# Mutating a nanobody at a helical surface of an endonuclease domain-containing protein

The surface covered by the nanobody was a largely helical patch on an endonuclease domain-containing protein from Pseudomonadota. It combined hydrophobic side chains, including a tryptophan and a leucine, with glutamates and with arginines from a neighbouring loop and strand.

Target sequence: MAAPRRARAKRMRREPTEAEKLFWWEIRDRRLEGHKFKRQYLVAGYIADFVCLERKLIIELDGGQHSETTEYDAKRSADLQVHGFRVLRIWNAEIFKNMEGVIDAVLAELGSSSPSPSP

Starting nanobody sequence: QVQLQESGGGLVQAGGSLRLSCAASGGTVSDYLMGWFRQAPGKEREFVAASASDDDFTYYADSVRGRFTISRDNAKNTVYLEMNSLKPEDTAVYYCAALRSKSILLFRRGNADFWGQGTQVTVSS

The predicted pose of the binder on its target:
């Protein structure tokens, strides 16, 4: 409880990254096939970078290129899965050099019916 | 129906600065993703910068980031490109463009609804 509350307050004072700005611009205001996304939104005790509540899809942007955060992300994804959410992680580099592929991947996840378990 | 008119081009020495203006009529710049492209002789037109009023969105091509600044004055229905630390490689005809859909994906690939006539910028050594 305390950590998510503190992280939320910290987020309110932090500027979004360039990757976050670019991605949000493309999906905000139902621009992506009418789906409503929220950014920096509290879901089950975690702050999600982006979430579509209707389709229970969380999108996380990652600035790191190494998997040392993968164990944390796997734990986070498992916890969120208990609440019916799927988590799609996207490297910041893909935002900059292959945004079209990123959007295609997001649309594919949105088109998959309900969220499914992830290992 | 939207008409875009660029101005402010000219000859400048390397390291110098120049400010381009794009005045719009027949539409309101705040309703569009507005931006700048450039085309050097014998090359394809390339994206330079984009701006929208929503969230003060701006986006720059890597080649100009840190040197160019896009801004807008909605009251004057005008968009600006402030170009600093100019290089001979910046020599081109600069075009203003507007896209109603506001997609940065489409815009940076050269998809826009309205284009200006262009203004020449020449940077000498």
């Amino acid at each position: 409880m305390a950590a998510p509350r503190r992280a939320r307050a910290k987020r309110m004072r932090r500027e979004p990254t360039e990757a976050e700005k670019l991605f949000w611009w493309e999906i905000r205001d139902r621009r992506l096939e009418g789906h409503k996304f929220k950014r920096q939104y509290l879901v089950a005790g975690y702050i999600a970078d982006f979430v579509c509540l209707e389709r229970k899809l969380i999108i996380e942007l990652d600035g790191g290129q190494h998997s040392e955060t993968t164990e944390y992300d796997a734990k986070r994804s498992a916890d969120l899965q208990v609440h019916g959410f799927r988590v799609l992680r996207i490297w910041n580099a893909e935002i900059f050099k292959n945004m079209e592929g990123v959007i295609d991947a997001v649309l594919a996840e949105l088109g998959s019916s309900s969220p499914s378990p992830s290992p | 129906q939207v008409q875009l008119q660029e101005s402010g081009g000219g000859l400048v020495q390397a390291g110098g600065s120049l400010r381009l203006s794009c005045a719009a009529s027949g539409g309101t710049v705040s309703d569009y993703l507005m931006g700048w492209f450039r085309q050097a002789p014998g090359k394809e037109r390339e994206f330079v910068a984009a701006s929208a009023s929503d969230d003060d969105f701006t986006y720059y091509a890597d080649s100009v980031r840190g040197r160019f600044t896009i801004s807008r004055d909605n009251a004057k229905n005008t968009v600006y490109l402030e170009m600093n630390s100019l290089k001979p490689e910046d020599t081109a005809v600069y075009y203003c463009a507007a896209l109603r859909s506001k997609s940065i994906l489409l815009f940076r690939r050269g998809n826009a609804d309205f284009w200006g006539q262009g203004t020449q910028v020449t940077v000498s050594s």

All structures and binding outcomes here came from a predictive model, and none was measured experimentally. Residues are numbered sequentially along each chain, without an antibody numbering scheme.

The starting binder used two of its complementarity-determining loops, CDR2 and CDR3. Its Ala52, Asp54, Phe57, Lys102 and Ile104 gathered around target Trp25, while its Tyr59 and Ile104 lay against target Leu22. Binder Asp54 and Asp55 paired with the target's arginines, and binder Arg109 with target Glu100. Each design was made from, and compared with, the best design so far, called the baseline.

## Tyr59 to Trp

Mutating binder Tyr59 to Trp was predicted to be harmful. The tyrosine, in CDR2, had rested on target Leu22, whereas the mutant could not be placed on the target with confidence. The larger ring may have been hard to accommodate in this sequence, and the starting design remained the baseline.

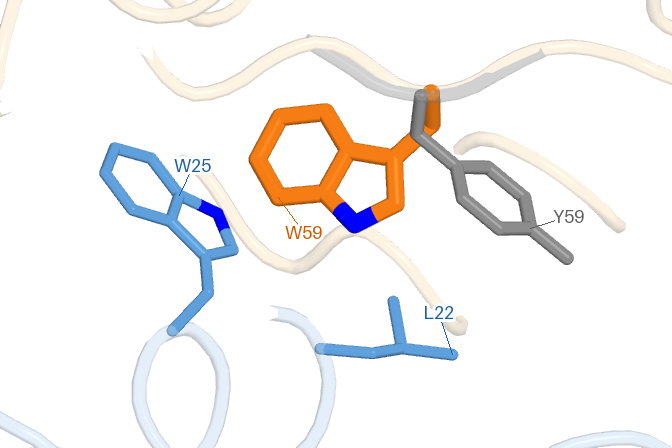
Tyr59 to Trp is overlaid on the earlier pose, with the old side chain gray, the new one orange, and target Leu22 and Trp25 blue. Here and below, any dashes link polar atoms that lie close in one sampled model; the discussion ignores those that don't recur across predictions.

## Tyr59 to Trp and Ile104 to Met

Combining Tyr59 to Trp with Ile104 to Met made the nanobody more likely to bind, by the model. Trp59 reached beyond target Leu22 to Glu18, Lys21 and Phe96. In CDR3, Met104 preserved the isoleucine's contacts with target Leu22 and Trp25 and its backbone hydrogen bond to Glu26. Target Lys21 also gained a contact with binder Phe57 and a hydrogen bond with the backbone of binder Thr58.

Only Met104 separated this design from the previous one, which suggested that a flexible, unbranched side chain let the broad indole settle on the shared Leu22 surface. Met104 was not tested alone, and both mutations entered the baseline.

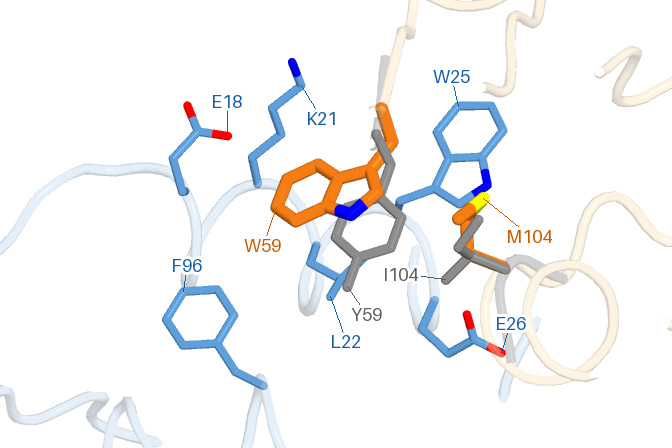
Tyr59 to Trp and Ile104 to Met are shown with target Glu18, Lys21, Leu22, Trp25, Glu26 and Phe96.

## Leu105 to Met

The CDR3 mutation Leu105 to Met was predicted to be helpful. Both residues lay against target Met99 and Glu100 and hydrogen-bonded through the backbone to Glu26, but methionine also touched target Ile103. Its longer reach may have suited this hydrophobic spot, although that contact did not persist in every later model. Met105 was carried forward.

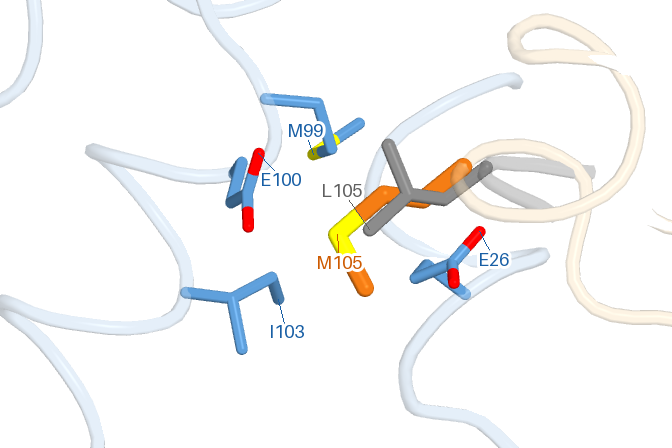
Leu105 to Met is shown beside target Glu26, Met99, Glu100 and Ile103.

## Phe57 to Val and Lys102 to Tyr

With Phe57 to Val and Lys102 to Tyr, the design was far less likely to bind, by the model. Phe57 had covered target Lys21 and Trp25, and Lys102 had held Trp25 through packing and a backbone hydrogen bond. No reliable complex emerged, and the pair was discarded. Valine plausibly covered too little surface, but the two effects were not separated.

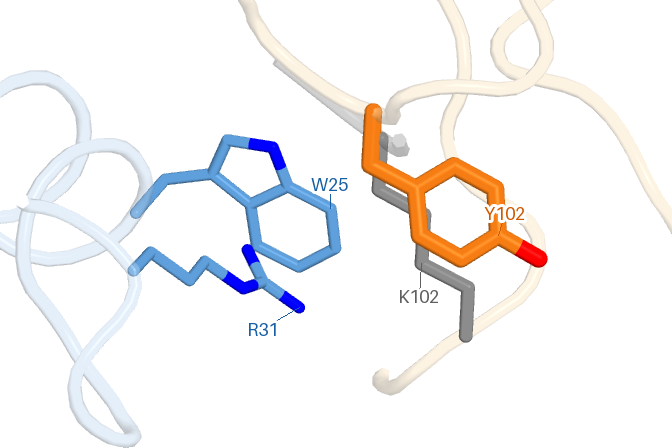
Lys102 to Tyr is shown near target Trp25 and Arg31.

## Trp59 to Tyr and Leu99 to Gly

Reverting binder Trp59 to Tyr while mutating its Leu99 to Gly was predicted to be very harmful. The binding mode became uncertain, and neither mutation was kept. The reversion removed the ring that had spanned target Glu18, Lys21, Leu22 and Phe96. Leu99 had made no consistent target contact, so any harm from glycine may have come from loosening CDR3.

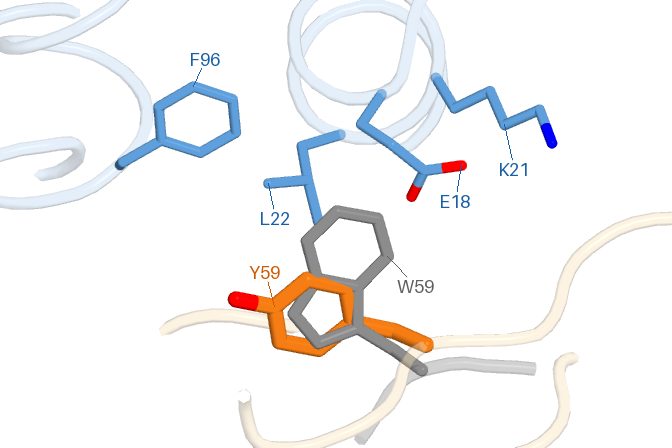
Trp59 to Tyr appears with target Glu18, Lys21, Leu22 and Phe96.

## Ala112 to Ile

Ala112 to Ile, in CDR3, left the nanobody much less likely to bind, by the model, and was dropped. The alanine had no lasting contact with the target and the mutant had no dependable placement, so contacts did not explain the result. A bulky, branched residue may have disturbed the loop's shape.

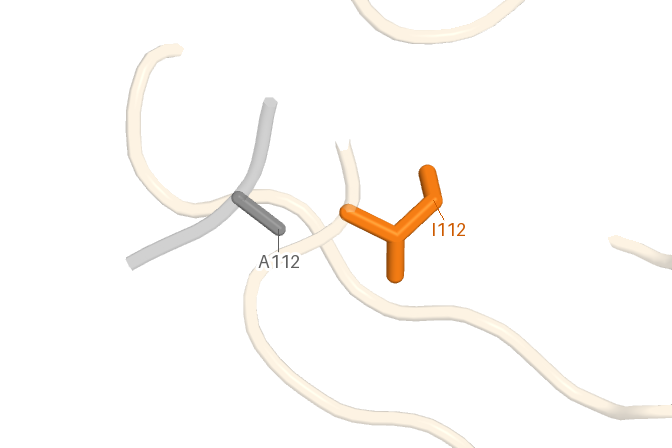
Ala112 to Ile is shown with no target residue close enough to draw.

## Asp54 to Tyr and Phe57 to Tyr

The CDR2 pair Asp54 to Tyr and Phe57 to Tyr was predicted to be strongly harmful. The first mutation removed the charge that paired with target Arg31, and the second added a hydroxyl to the ring lying on target Lys21 and Trp25. Either could have accounted for the lack of a convincing complex, and the baseline stood.

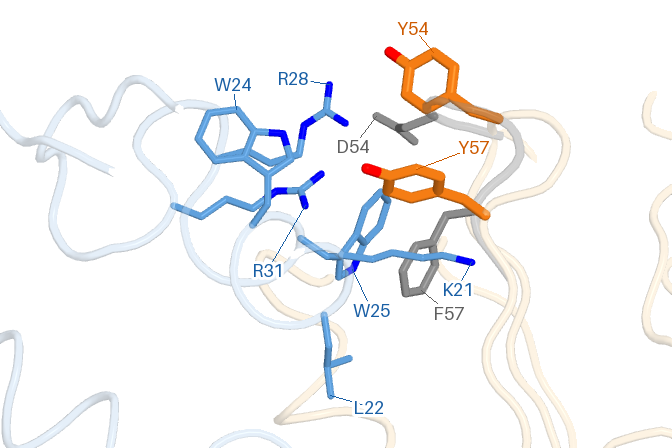
Asp54 to Tyr and Phe57 to Tyr are overlaid on the earlier pose, among target Lys21, Leu22, Trp24, Trp25, Arg28 and Arg31.

## Lys102 to Gly

By the model, Lys102 to Gly made binding far less likely. This CDR3 lysine had sat near the like charge of target Arg31, yet removing it left the binder without a well-defined position. Its packing against target Trp25, or a backbone less flexible than glycine's, probably outweighed any repulsion. Lysine was retained.

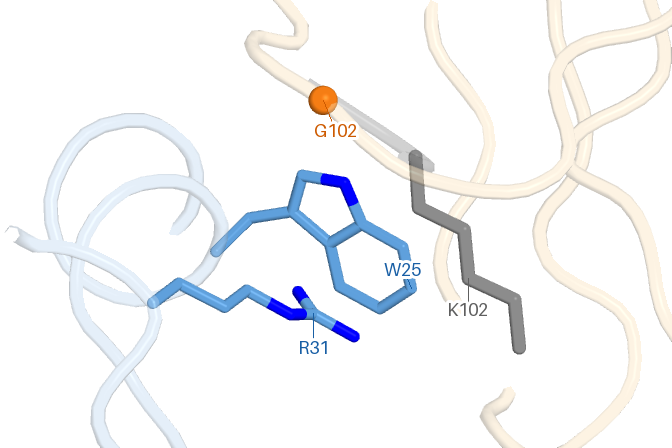
Lys102 to Gly is overlaid on the earlier pose beside target Trp25 and Arg31.

## Asp55 to Glu and Ser103 to Gly

Considerable harm was predicted for Asp55 to Glu together with Ser103 to Gly. In the baseline, binder Asp55 formed a salt bridge with target Arg28, and binder Ser103 a hydrogen bond with target Glu26. The mutant yielded no trustworthy arrangement and was set aside. The longer acid, the missing hydroxyl or a looser CDR3 could each have contributed.

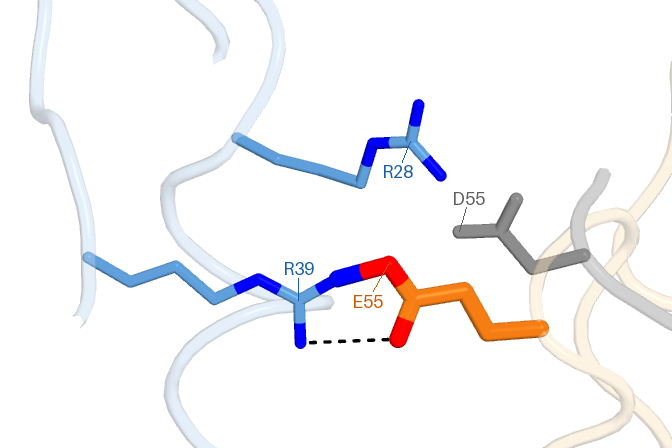
Asp55 to Glu is shown with target Arg28 and Arg39.

## Asp54 to Glu and Arg108 to Gln

The design carrying Asp54 to Glu and Arg108 to Gln was more likely to bind, by the model. Glu54 kept the contact with target Trp25 and the salt bridge to Arg31, but no longer lay close to the negative charge of target Asp29. In CDR3, Gln108 gave up the arginine's hydrogen bond to the backbone of target Phe96 and only grazed Leu22. Relief of repulsion was a plausible explanation, though neither mutation was tested alone. Both joined the baseline.

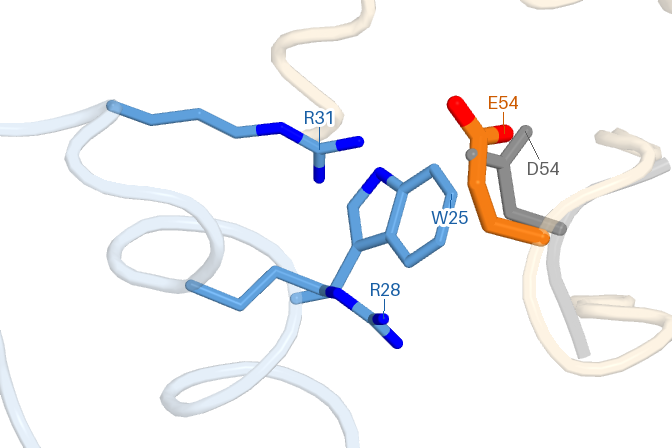
Asp54 to Glu is shown among target Trp25, Arg28 and Arg31.

## Glu54 to Lys and Lys102 to Tyr

Mutating Glu54 to Lys and Lys102 to Tyr was predicted to be harmful. Lys54 touched target Trp25 and Arg28 and paired with Asp29, but now faced Arg31 with a like charge. Tyr102 preserved the interactions with target Trp25 and leaned on Arg31. These new contacts apparently did not repay the lost salt bridge to Arg31, and neither mutation was adopted.

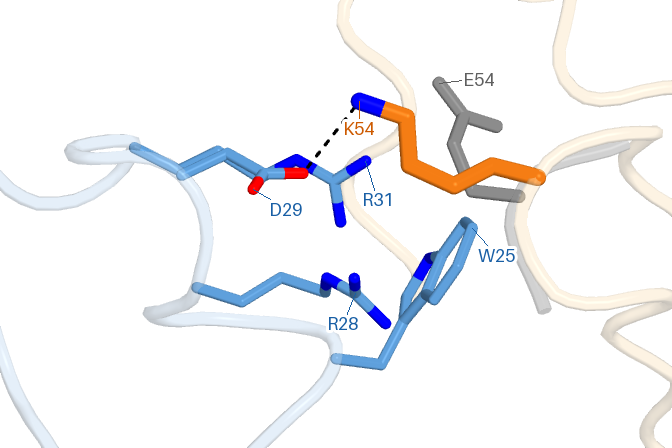
Glu54 to Lys appears with target Trp25, Arg28, Asp29 and Arg31.

## Trp59 to Tyr and Met104 to Leu

Binding became less likely, by the model, after Trp59 to Tyr and Met104 to Leu. Tyr59 reached only target Leu22, while Leu104 kept the backbone hydrogen bond to Glu26 but lost the packing against Leu22 and Trp25. Binder Lys102 shifted its packing from target Trp25 to Arg31, and a baseline salt bridge between framework Arg65 and target Glu18 disappeared. The pair seemed to cover the helix less fully and was not kept.

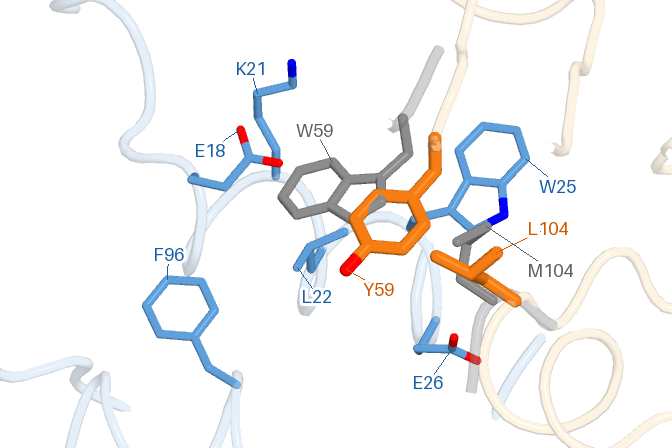
Trp59 to Tyr and Met104 to Leu are shown against target Glu18, Lys21, Leu22, Trp25, Glu26 and Phe96.

## Glu54 to Pro and Ser103 to Leu

Glu54 to Pro with Ser103 to Leu was predicted to do harm. Proline still met target Trp25 but could not pair with Arg31, and leucine merely brushed target Glu26 and Arg31, without serine's hydrogen bond. Binder Met105 regained contact with target Ile103, apparently too little to offset the polar losses. The baseline was unchanged.

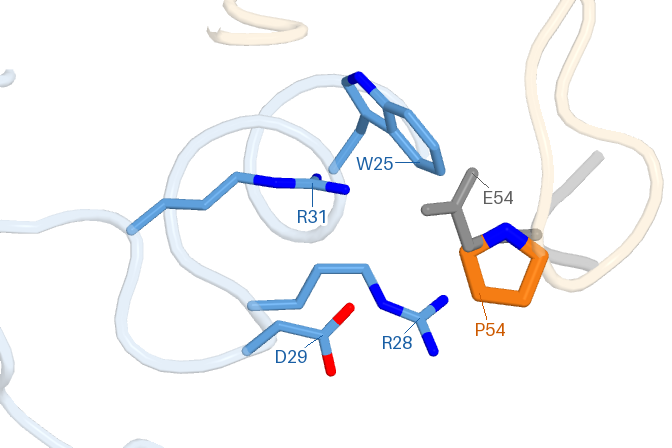
Glu54 to Pro is shown near target Trp25, Arg28, Asp29 and Arg31.

## Phe57 to Tyr

On its own, Phe57 to Tyr made the nanobody far less likely to bind, by the model. Phenylalanine had rested on target Lys21 and Trp25, whereas the tyrosine design could not be positioned reliably. Burying a hydroxyl without a partner is costly, which may explain why so small an addition mattered. Phe57 stayed.

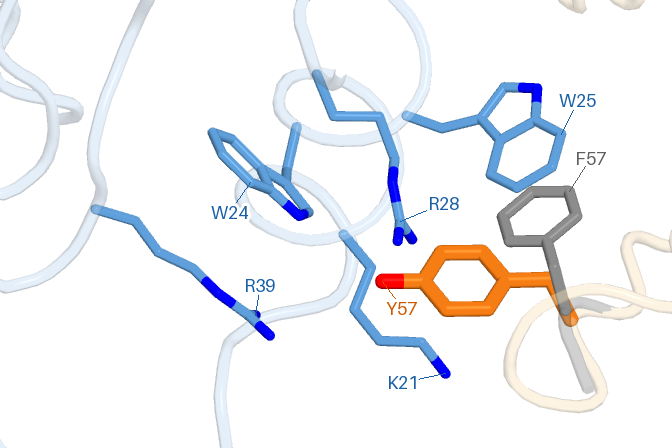
Phe57 to Tyr is shown with target Lys21, Trp24, Trp25, Arg28 and Arg39.

## Ser103 to Asn

Binder Ser103 to Asn was predicted to be severely harmful and was rejected. The hydrogen bond to target Glu26 dwindled to a marginal contact. Binder Glu54 also lost its salt bridge to target Arg31, although Asp55 gained one to target Arg39. Polarity alone seemed insufficient here, and serine's size and geometry probably mattered as well.

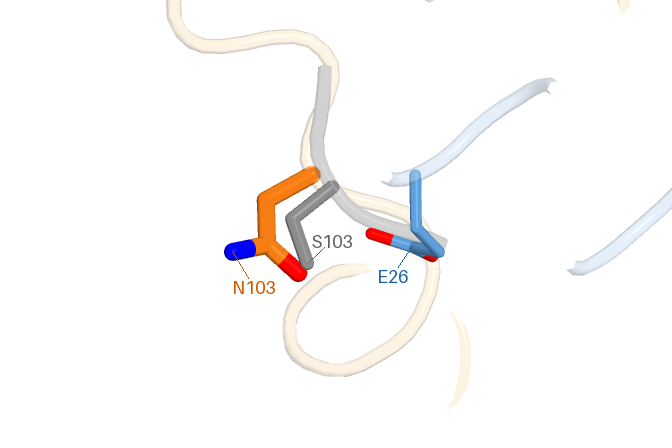
Ser103 to Asn is shown beside target Glu26.

## The resulting design and the target's preferences

The best design carried Asp54 to Glu, Tyr59 to Trp, Ile104 to Met, Leu105 to Met and Arg108 to Gln. By the model, it was far more likely to bind than the starting nanobody, and its interface was predicted with moderate confidence.

Final nanobody sequence: QVQLQESGGGLVQAGGSLRLSCAASGGTVSDYLMGWFRQAPGKEREFVAASASEDDFTWYADSVRGRFTISRDNAKNTVYLEMNSLKPEDTAVYYCAALRSKSMMLFQRGNADFWGQGTQVTVSS

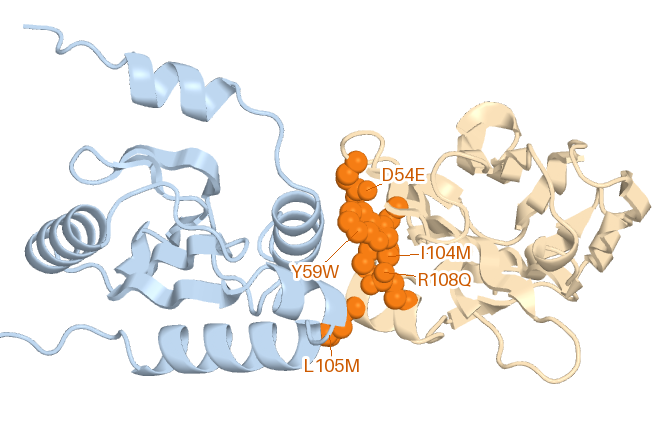
The final complex is shown with the target pale blue, the binder pale orange and the mutated side chains as orange spheres.

The predictions favored broad hydrophobic cover of the target helix bearing Lys21, Leu22 and Trp25, supplied by binder Phe57 and by Trp59 in combination with Met104. They also preferred methionine to leucine at binder position 105, against target Met99 and Glu100, and retained binder Lys102 against Trp25.

Around this core, they favored a small hydroxyl at binder position 103 for target Glu26, which also bonded to the backbone of both methionines. An acid at position 54 suited target Arg31, with glutamate preferred when accompanied by Gln108. Binder Asp55, Arg65 and Arg109 added salt bridges to target Arg28, Glu18 and Glu100, respectively, although their individual value was not tested.

The predictions argued against tyrosine at binder position 57, glycine at 102, asparagine at 103 and Trp59 alongside the original Ile104. They also disfavored isoleucine at 112, where the original alanine had no steady contact with the target.